Reading a nanobody interface with a Campylobacterota phosphoesterase

A loop arginine marks this site on the target, a phosphoesterase from Campylobacterota. Its charged tip sits on a long stalk that can pack against nonpolar groups, and nearby strands offer isoleucines, aromatic rings and exposed backbone.

Target sequence: MNIGVISDTHDRVDFTREAVEKLKSFDIEILIHAGDIGEKVCRYLDGLDIPVIAVFGNTDSAHLLECCSRVNLQKQPYYFTIKNTTFKLMHQPYYLTPDTDIVIYGHLHKFECQKAKALFLNPGEVCAREKPRIESALLELESKNVTYIYKDLENDTWMEERVCA

Starting nanobody: QVQLQESGGGLVQAGGSLRLSCAASGRFSDDNSMGWYRQAPGKERELVATISYGGSIKYADSVRGRFTIARDNAKNTVYLQMNSLNPEDTAVYYCNAEERLPLGSVALEYWGQGTQVTVSS

Structure prediction before any mutation:
């Protein structure tokens, strides 16, 4: 099962569409969003043909629940299980404890991946605010392999890097 | 966030009764099932009973006729009435909920922290 992971879209519908379409080329079955979504992006996500699991970020208001009713949108931290794999999804990394198999966070606008007792993953930023990259991650559920997938906006090229080795 | 909170565990003599409760908080769909699993020391977690939002019930053979599952949809709470308890019922009892995401075959599961039930001989 392939899972797409994004964060910090900050209402950049244009960049979010590019990231989602790239991730869909890997046959993702789920999209996870680690927060700071924006109303326009949430409406875009509501129209997707795949399930979306998300948390509120620090810039998101409760009004998002009126914008995107089909997105599984919860307050952080959000604990859930898919096929016997446990997840903790948060935006702000206040408690990065290894109490689940996979810990996903955002907020820092920085791609980070570490395999320890748990898989810790920050998919970076879609909004390209801190650097000229549309960043995302591909997560293979069973293997816990992570691929860093980003578009270099200076070269207009997509790059793929297997990480967390 | 979805959270499951168990209560009602404890110590009871063989032949006695306990009633477990599990209250769900947070936002999840009416397309869900709630129930109970248990895990004794050195054993795998096993199903005890489940009940769907619509009232469809399943029991493990080992508890049939002794345990009763019920659900209050208005309070998002599931109950397990445990009668005629024996020492083999000693375990940590976990609340479980499962909801199906729209537009796919994916189900999300949620687990409580567990409540200890100890049946003395």
């Amino acid at each position: 099962m392939n899972i797409g992971v994004i964060s910090d879209t900050h209402d950049r519908v244009d960049f979010t569409r590019e990231a989602v379409e790239k991730l869909k080329s890997f046959d993702i079955e789920i999209l996870i969003h680690a927060g700071d979504i924006g109303e326009k992006v949430c409406r875009y996500l509501d129209g997707l043909d795949i399930p979306v699991i998300a948390v509120f970020g620090n810039t998101d208001s409760a009004h998002l629940l009126e914008c995107c009713s089909r997105v599984n949108l919860q307050k952080q931290p959000y604990y859930f299980t898919i096929k016997n794999t446990t997840f903790k999804l948060m935006h702000q990394p206040y408690y990065l404890t290894p109490d689940t198999d996979i810990v996903i966070y955002g907020h820092l606008h920085k791609f980070e991946c570490q395999k320890a007792k748990a898989l810790f993953l920050n998919p970076g930023e879609v909004c390209a605010r801190e650097k000229p990259r549309i960043e995302s991650a591909l997560l293979e559920l069973e293997s816990k392999n992570v691929t860093y997938i980003y578009k270099d906006l200076e070269n207009d090229t997509w790059m793929e890097e297997r990480v967390c080795a | 966030q979805v959270q499951l909170q168990e209560s009602g565990g404890g110590l009871v003599q063989a032949g006695g009764s306990l009633r477990l409760s599990c209250a769900a908080s947070g936002r999840f769909s009416d397309d869900n099932s709630m129930g109970w699993y248990r895990q004794a020391p050195g054993k795998e977690r096993e199903l005890v009973a489940t009940i769907s939002y619509g009232g469809s019930i399943k029991y493990a053979d080992s508890v049939r006729g002794r345990f009763t599952i019920a659900r209050d949809n208005a309070k998002n709470t599931v109950y397990l009435q445990m009668n005629s308890l024996n020492p083999e019922d000693t375990a940590v009892y976990y609340c479980n909920a499962e909801e199906r995401l729209p537009l796919g075959s994916v189900a999300l599961e949620y687990w409580g922290q567990g409540t200890q039930v100890t049946v003395s001989s």

Every structure and binding outcome here comes from prediction; nothing has been measured. Numbering runs sequentially along each chain, without an antibody scheme.

At the start, the binder's CDR1 residue R27 rests on target L65 and hydrogen-bonds with L73 and Q74. In CDR3, L101, L103, V106 and L108 supply nonpolar packing, E109 pairs its backbone with that of target T81, and Y110 meets target Y78 and F80. Each mutant is built on the baseline, the best design so far, and compared with it.

Mutant 1. The thing to know about R27V/E99H/L101Q is that it greatly weakens the predicted interaction. Valine cannot reproduce R27's hydrogen bond to the target L73 backbone, and glutamine puts a polar amide where L101 meets target P51, I53 and N72. Binder E99 only grazes target N72. The mutant has no reliable pose, so these explanations are inferences.

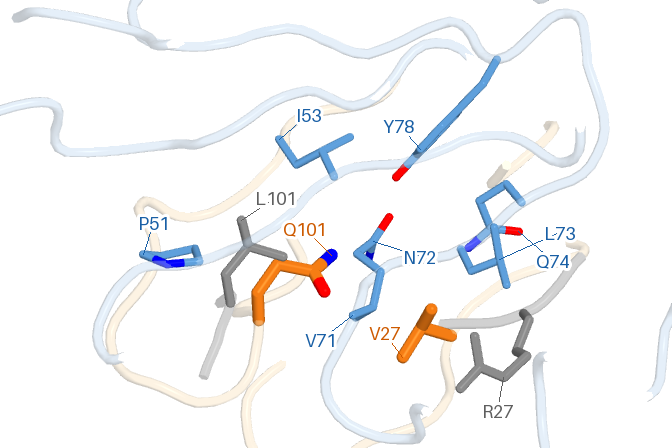
L101Q and R27V overlaid on the baseline pose near target P51, I53 and L73, with old side chains gray, new ones orange and target residues blue. Throughout, dashed lines are the polar contacts of just the one model drawn; the text counts only contacts that most of the models share.

Mutant 2. With R27G/L103I/L108I in place, the binder is predicted to fall far below the baseline. Glycine removes the arginine side chain, while the isoleucines reshape contacts with target R70, I53 and I82. No dependable pose emerges to show which change matters.

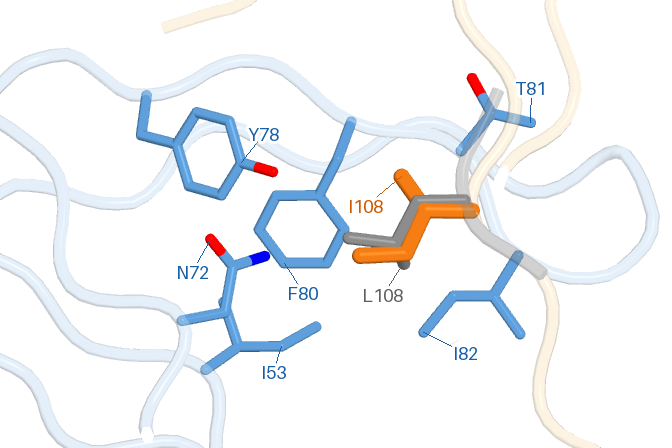
L108I near target I53, F80 and I82.

Mutant 3. The way I see it, L103I/V106R is a large loss for predicted binding. In the baseline, L103 leans on target R70 and V106 on target I30. A long, charged arginine plausibly suits that second, nonpolar contact poorly, although the mutant cannot be placed with confidence.

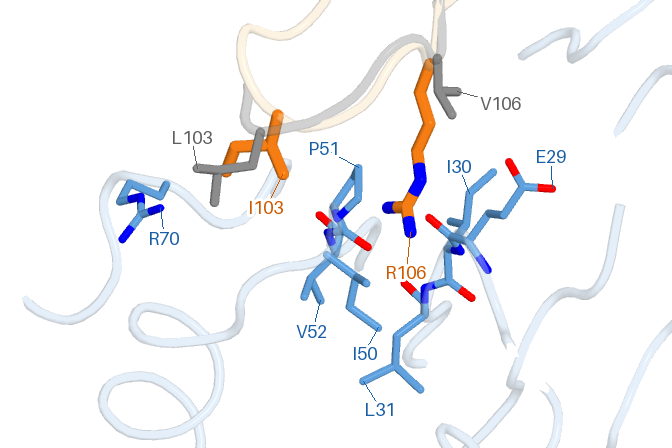
L103I/V106R overlaid on the baseline pose near target I30 and R70.

Mutant 4. For S29F/L103F/Y110K, the report is that predicted binding improves. In CDR1, S29 has no steady partner, whereas F29 lies against target R70 and N72. F103 trades leucine's contact with target R70 for L48, D49 and I50. K110 still touches target Y78 but gives up tyrosine's hydrogen bond to it and the contact with F80. Elsewhere, framework Q3 gains target Y78, binder Q1 releases target Q74, and R27 bonds to the target backbone at L65 and C68 instead of L73. The broad new rings may outweigh the losses, but no swap is tested alone. All three carry forward.

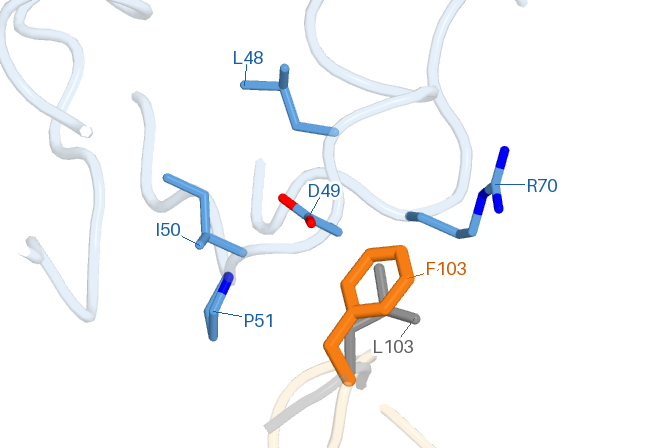
L103F near target L48, D49, I50 and R70.

Mutant 5. What matters about F29L/L101M/K110S is that it sharply weakens the modelled interaction. Leucine offers target R70 and N72 less surface than F29, methionine brings more flexibility beside target P51 and I53, and serine may not reach target Y78. The resulting placement is uncertain.

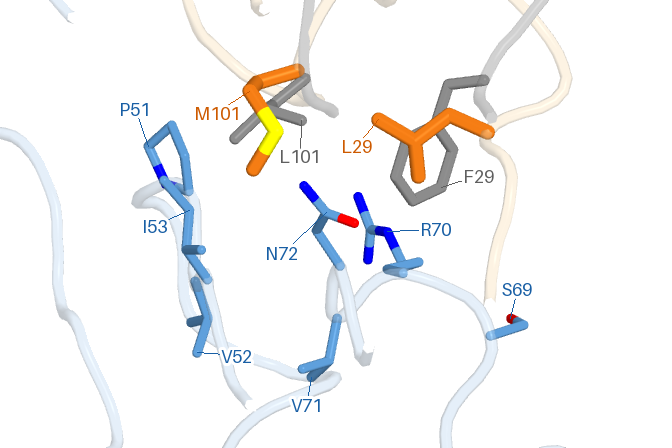
L101M and F29L near target P51, I53, R70 and N72.

Mutant 6. With F28M/A107P in place, the binder is predicted to outbind the baseline. Neither residue at CDR1 position 28 holds a steady target contact, and CDR3 position 107 only brushes target T81 and I82 before and after. V106 loses its contact with target I30. The contacts do not explain the gain, though proline might stiffen the loop helpfully. Both swaps join the baseline.

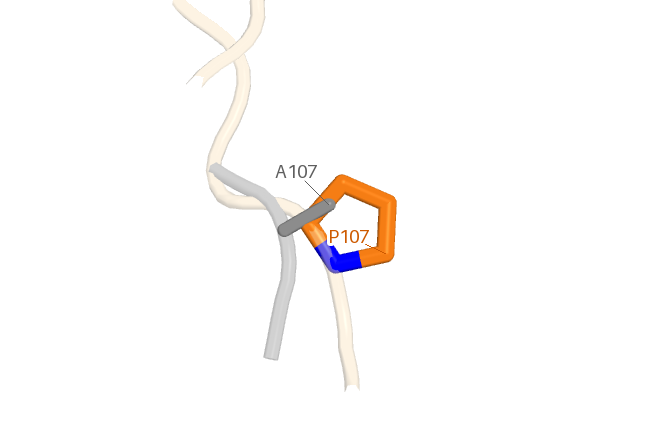
A107P, with no target residue close enough to draw.

Mutant 7. I read L101N/P102Y/V106I as a heavy loss for predicted binding. Asparagine makes the contact with target P51 and I53 polar, and tyrosine replaces a rigid proline lying against target R70. Isoleucine enlarges V106, which now sits against target M1 and K83. Without a trustworthy pose, any of these could be responsible.

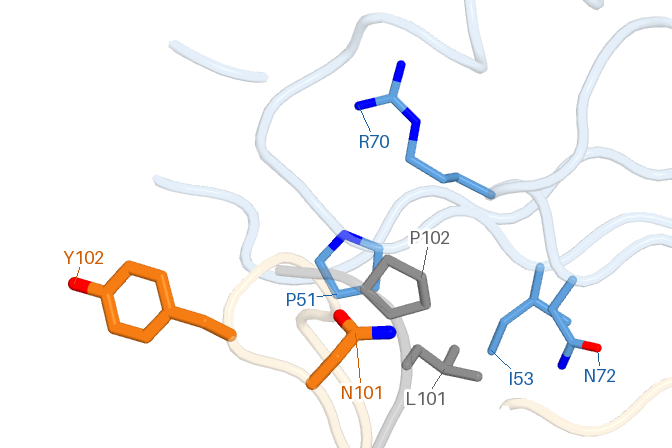
P102Y and L101N overlaid on the baseline pose near target P51, I53 and R70.

Mutant 8. For P102Q/F103L/S105N, the consequence is that computed binding worsens greatly. Baseline P102 and F103 both touch target R70, with the phenyl ring also covering D49 and I50, while S105 only skims target E29. Losing both rigidity and aromatic surface may be why no convincing complex forms.

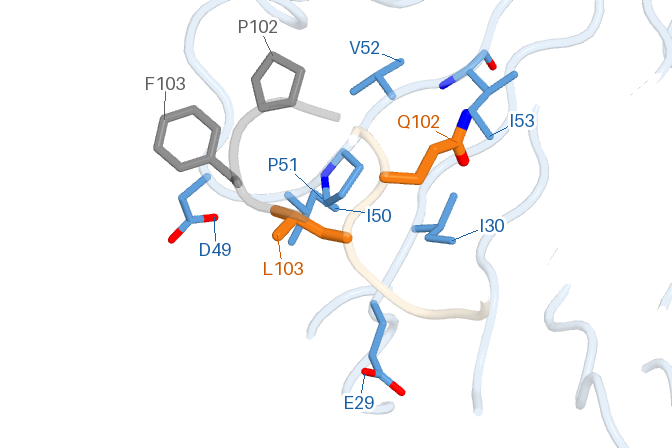
F103L and P102Q overlaid on the baseline pose near target D49, I50 and P51.

Mutant 9. The point about P102Y/G104L/V106A is that it severely weakens the predicted interaction. Proline again goes, and alanine offers target M1 and K83 less to pack against. G104 hardly meets target P51, but glycine may permit a turn that leucine resists. The mutant's position is unresolved.

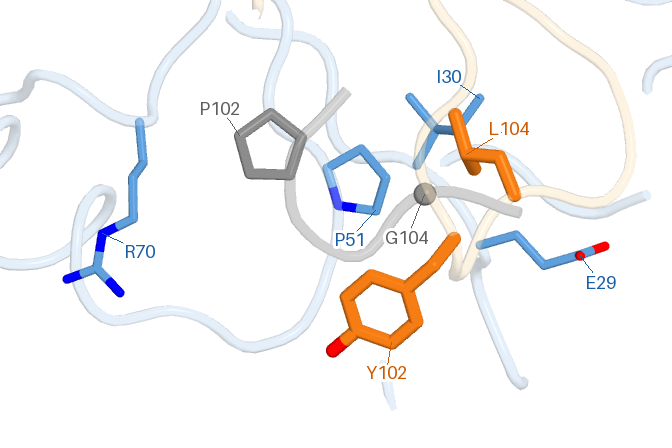
P102Y and G104L overlaid on the baseline pose near target P51 and R70.

Mutant 10. With R27T/P102Q, the binder is expected to underperform the baseline badly. R27 now hydrogen-bonds to the target backbone at L65, C68 and V71 and rests on S69. Threonine is too short to span those carbonyls. Proline's contact with target R70 is also at stake, and no reliable pose separates the effects.

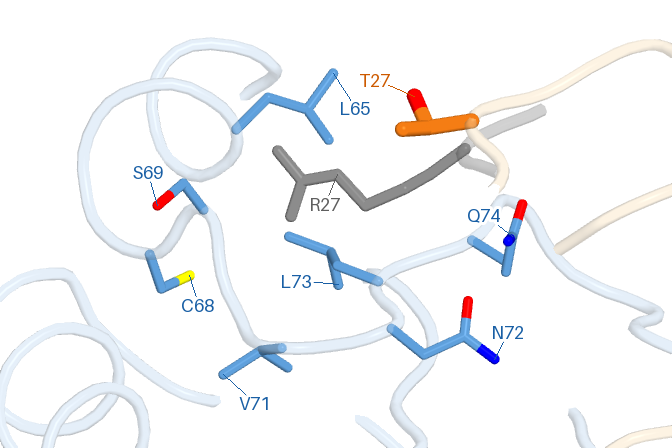
R27T overlaid on the baseline pose near target L65, C68 and V71.

Mutant 11. To my eye, G26Y/F103R/L108M is a large loss for modelled binding. R103 keeps the packing on target D49 and I50 and bonds to the L48 backbone, but brings a positive charge close to target R70. In CDR1, Y26 reaches target Y78, where glycine only grazes Q74. M108 keeps target F80 and exchanges I82 for I53. Binder Q3 loses target Y78, and R27 trades its bonds to target L65 and C68 for one to S69. K110 gains a hydrogen bond to target Y78 and packing on F80. Charge repulsion and the disturbed R27 network may outweigh the added contacts.

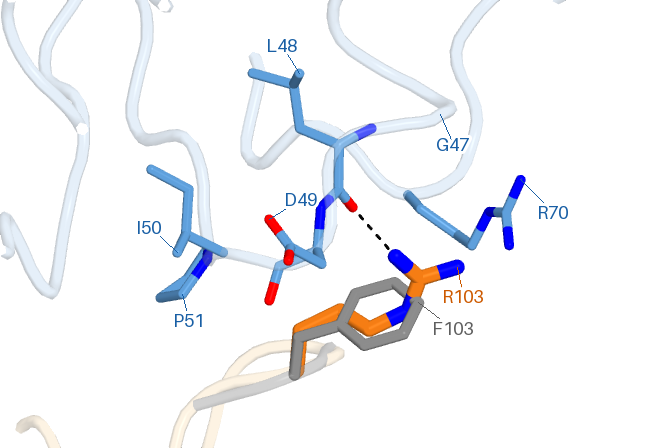
F103R near target L48, D49, I50 and R70.

Mutant 12. For F29A/P102Y, the report is that predicted binding worsens drastically. Alanine removes the ring covering target R70, V71 and N72, while tyrosine replaces another partner of R70. No credible pose remains. Every P102Y mutant fares poorly, but always with other swaps present.

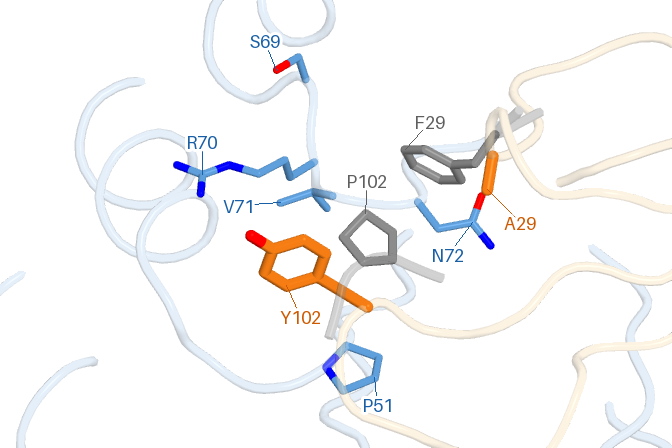
F29A/P102Y overlaid on the baseline pose near target R70, V71 and N72.

Mutant 13. The thing to know about F29L/G104I is that it greatly weakens the computed interaction. Leucine lacks the flat face that F29 presents to target R70, V71 and N72, and branched isoleucine may strain the CDR3 backbone near target P51. The pose is too uncertain to confirm either idea.

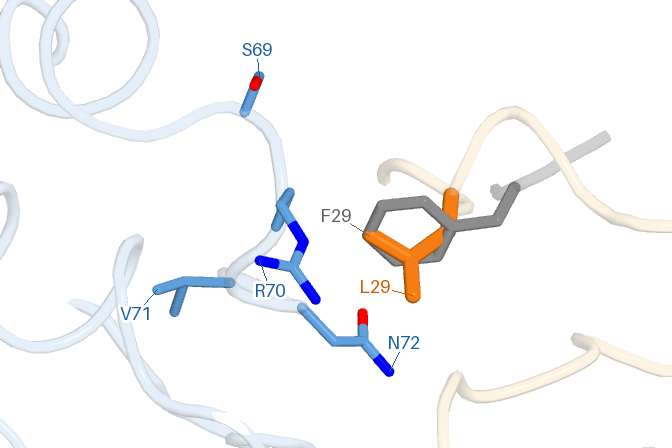
F29L near target R70, V71 and N72.

Mutant 14. With P102D/L108V in place, the binder is predicted to trail the baseline by far. Aspartate could in principle pair with target R70, but no settled pose supports that. The swap also sacrifices proline's rigidity, and valine may fall short of target F80 and I82, which L108 reaches.

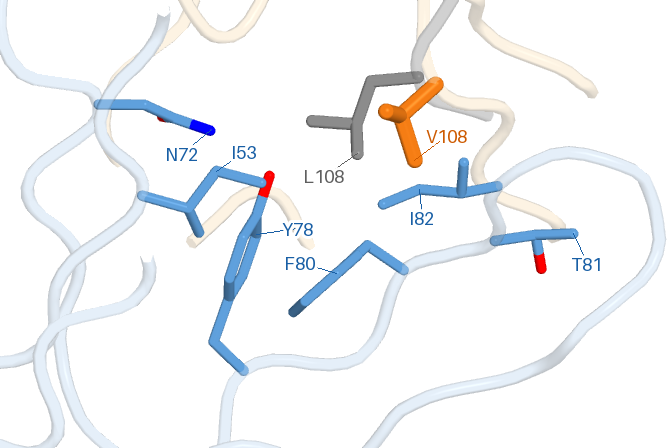
L108V overlaid on the baseline pose near target F80 and I82.

Mutant 15. As I see it, V106I/E109Q/K110Y is a major loss for predicted binding. Isoleucine adds bulk beside target M1 and K83, glutamine could keep E109's backbone bond to target T81, and tyrosine restores the original partner of target Y78. These contacts do not explain why such mild swaps leave no dependable pose.

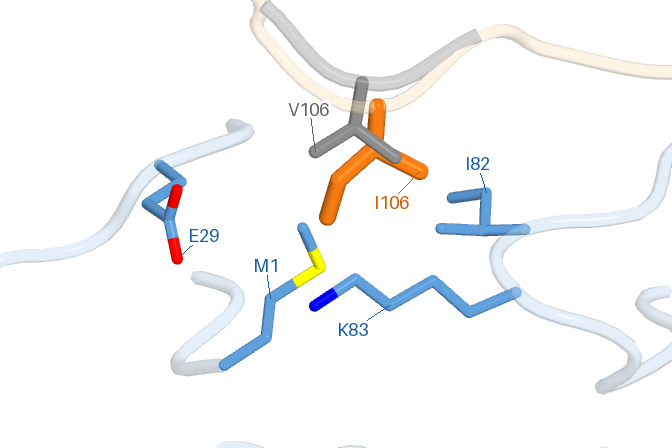
V106I overlaid on the baseline pose near target M1 and K83.

Mutant 16. For R27M/L108K, the consequence is much worse predicted binding. Methionine has length but lacks arginine's donors for the target backbone at L65, C68 and V71. Lysine brings charge to the nonpolar target pair F80 and I82. Either could account for the uncertain placement.

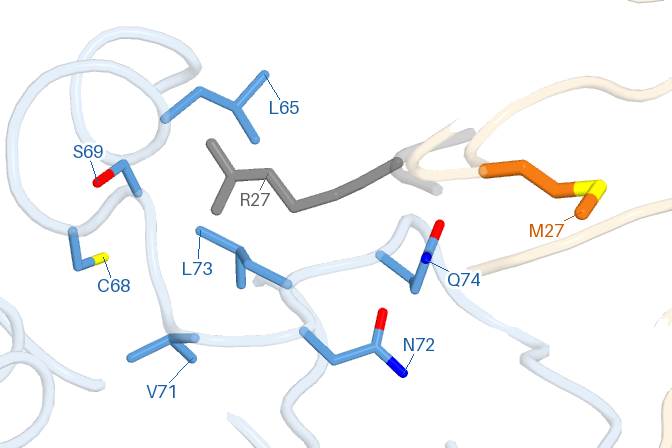
R27M overlaid on the baseline pose near target L65, C68 and V71.

Mutant 17. What to know about G26S/F29Y is that it sharply weakens the predicted interaction. G26 scarcely meets target Q74, but serine could restrict the shape of CDR1. Tyrosine's hydroxyl may fit poorly where F29 lies on target R70, V71 and N72. With no reliable pose, both remain possibilities.

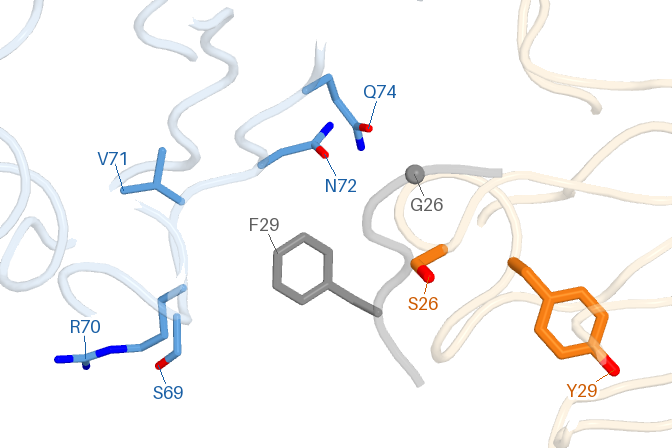
G26S/F29Y overlaid on the baseline pose near target R70, N72 and Q74.

The best design is mutant 6, which carries F28M/S29F/L103F/A107P/Y110K relative to the start. It is predicted to bind far better than the starting nanobody, with a confidently modelled interface.

Final sequence: QVQLQESGGGLVQAGGSLRLSCAASGRMFDDNSMGWYRQAPGKERELVATISYGGSIKYADSVRGRFTIARDNAKNTVYLQMNSLNPEDTAVYYCNAEERLPFGSVPLEKWGQGTQVTVSS

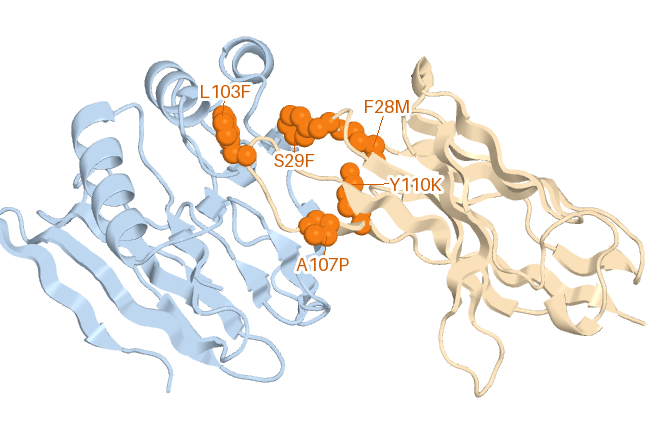
The whole final complex, with the target pale blue, the binder pale orange and side chains that differ from the start as orange spheres.

In CDR1, the predictions favor arginine at 27, bonding to the target backbone at L65, C68 and V71, and phenylalanine at 29, covering target R70 through N72. In CDR3, they favor leucine at 101 against target P51 and I53, proline at 102 and phenylalanine at 103 around target R70, compact valine at 106 beside target M1 and K83, and leucine at 108 on target F80 and I82. Binder E109 pairs backbones with target T81, while K110 and framework Q3 rest on target Y78, with Q3 also bonding to the target backbone at P77 and Y79. Binder M28 and P107 are favored together despite little direct contact.

The predictions argue against polar or charged replacements at the nonpolar contacts, positive charge beside target R70, shrinking the phenylalanines, and replacing binder R27, P102 or the glycines at 26 and 104. Because every mutant combines swaps, these preferences are inferred from the overall pattern: the target appears to want closely fitted nonpolar side chains, with one long hydrogen-bond donor reaching its exposed backbone.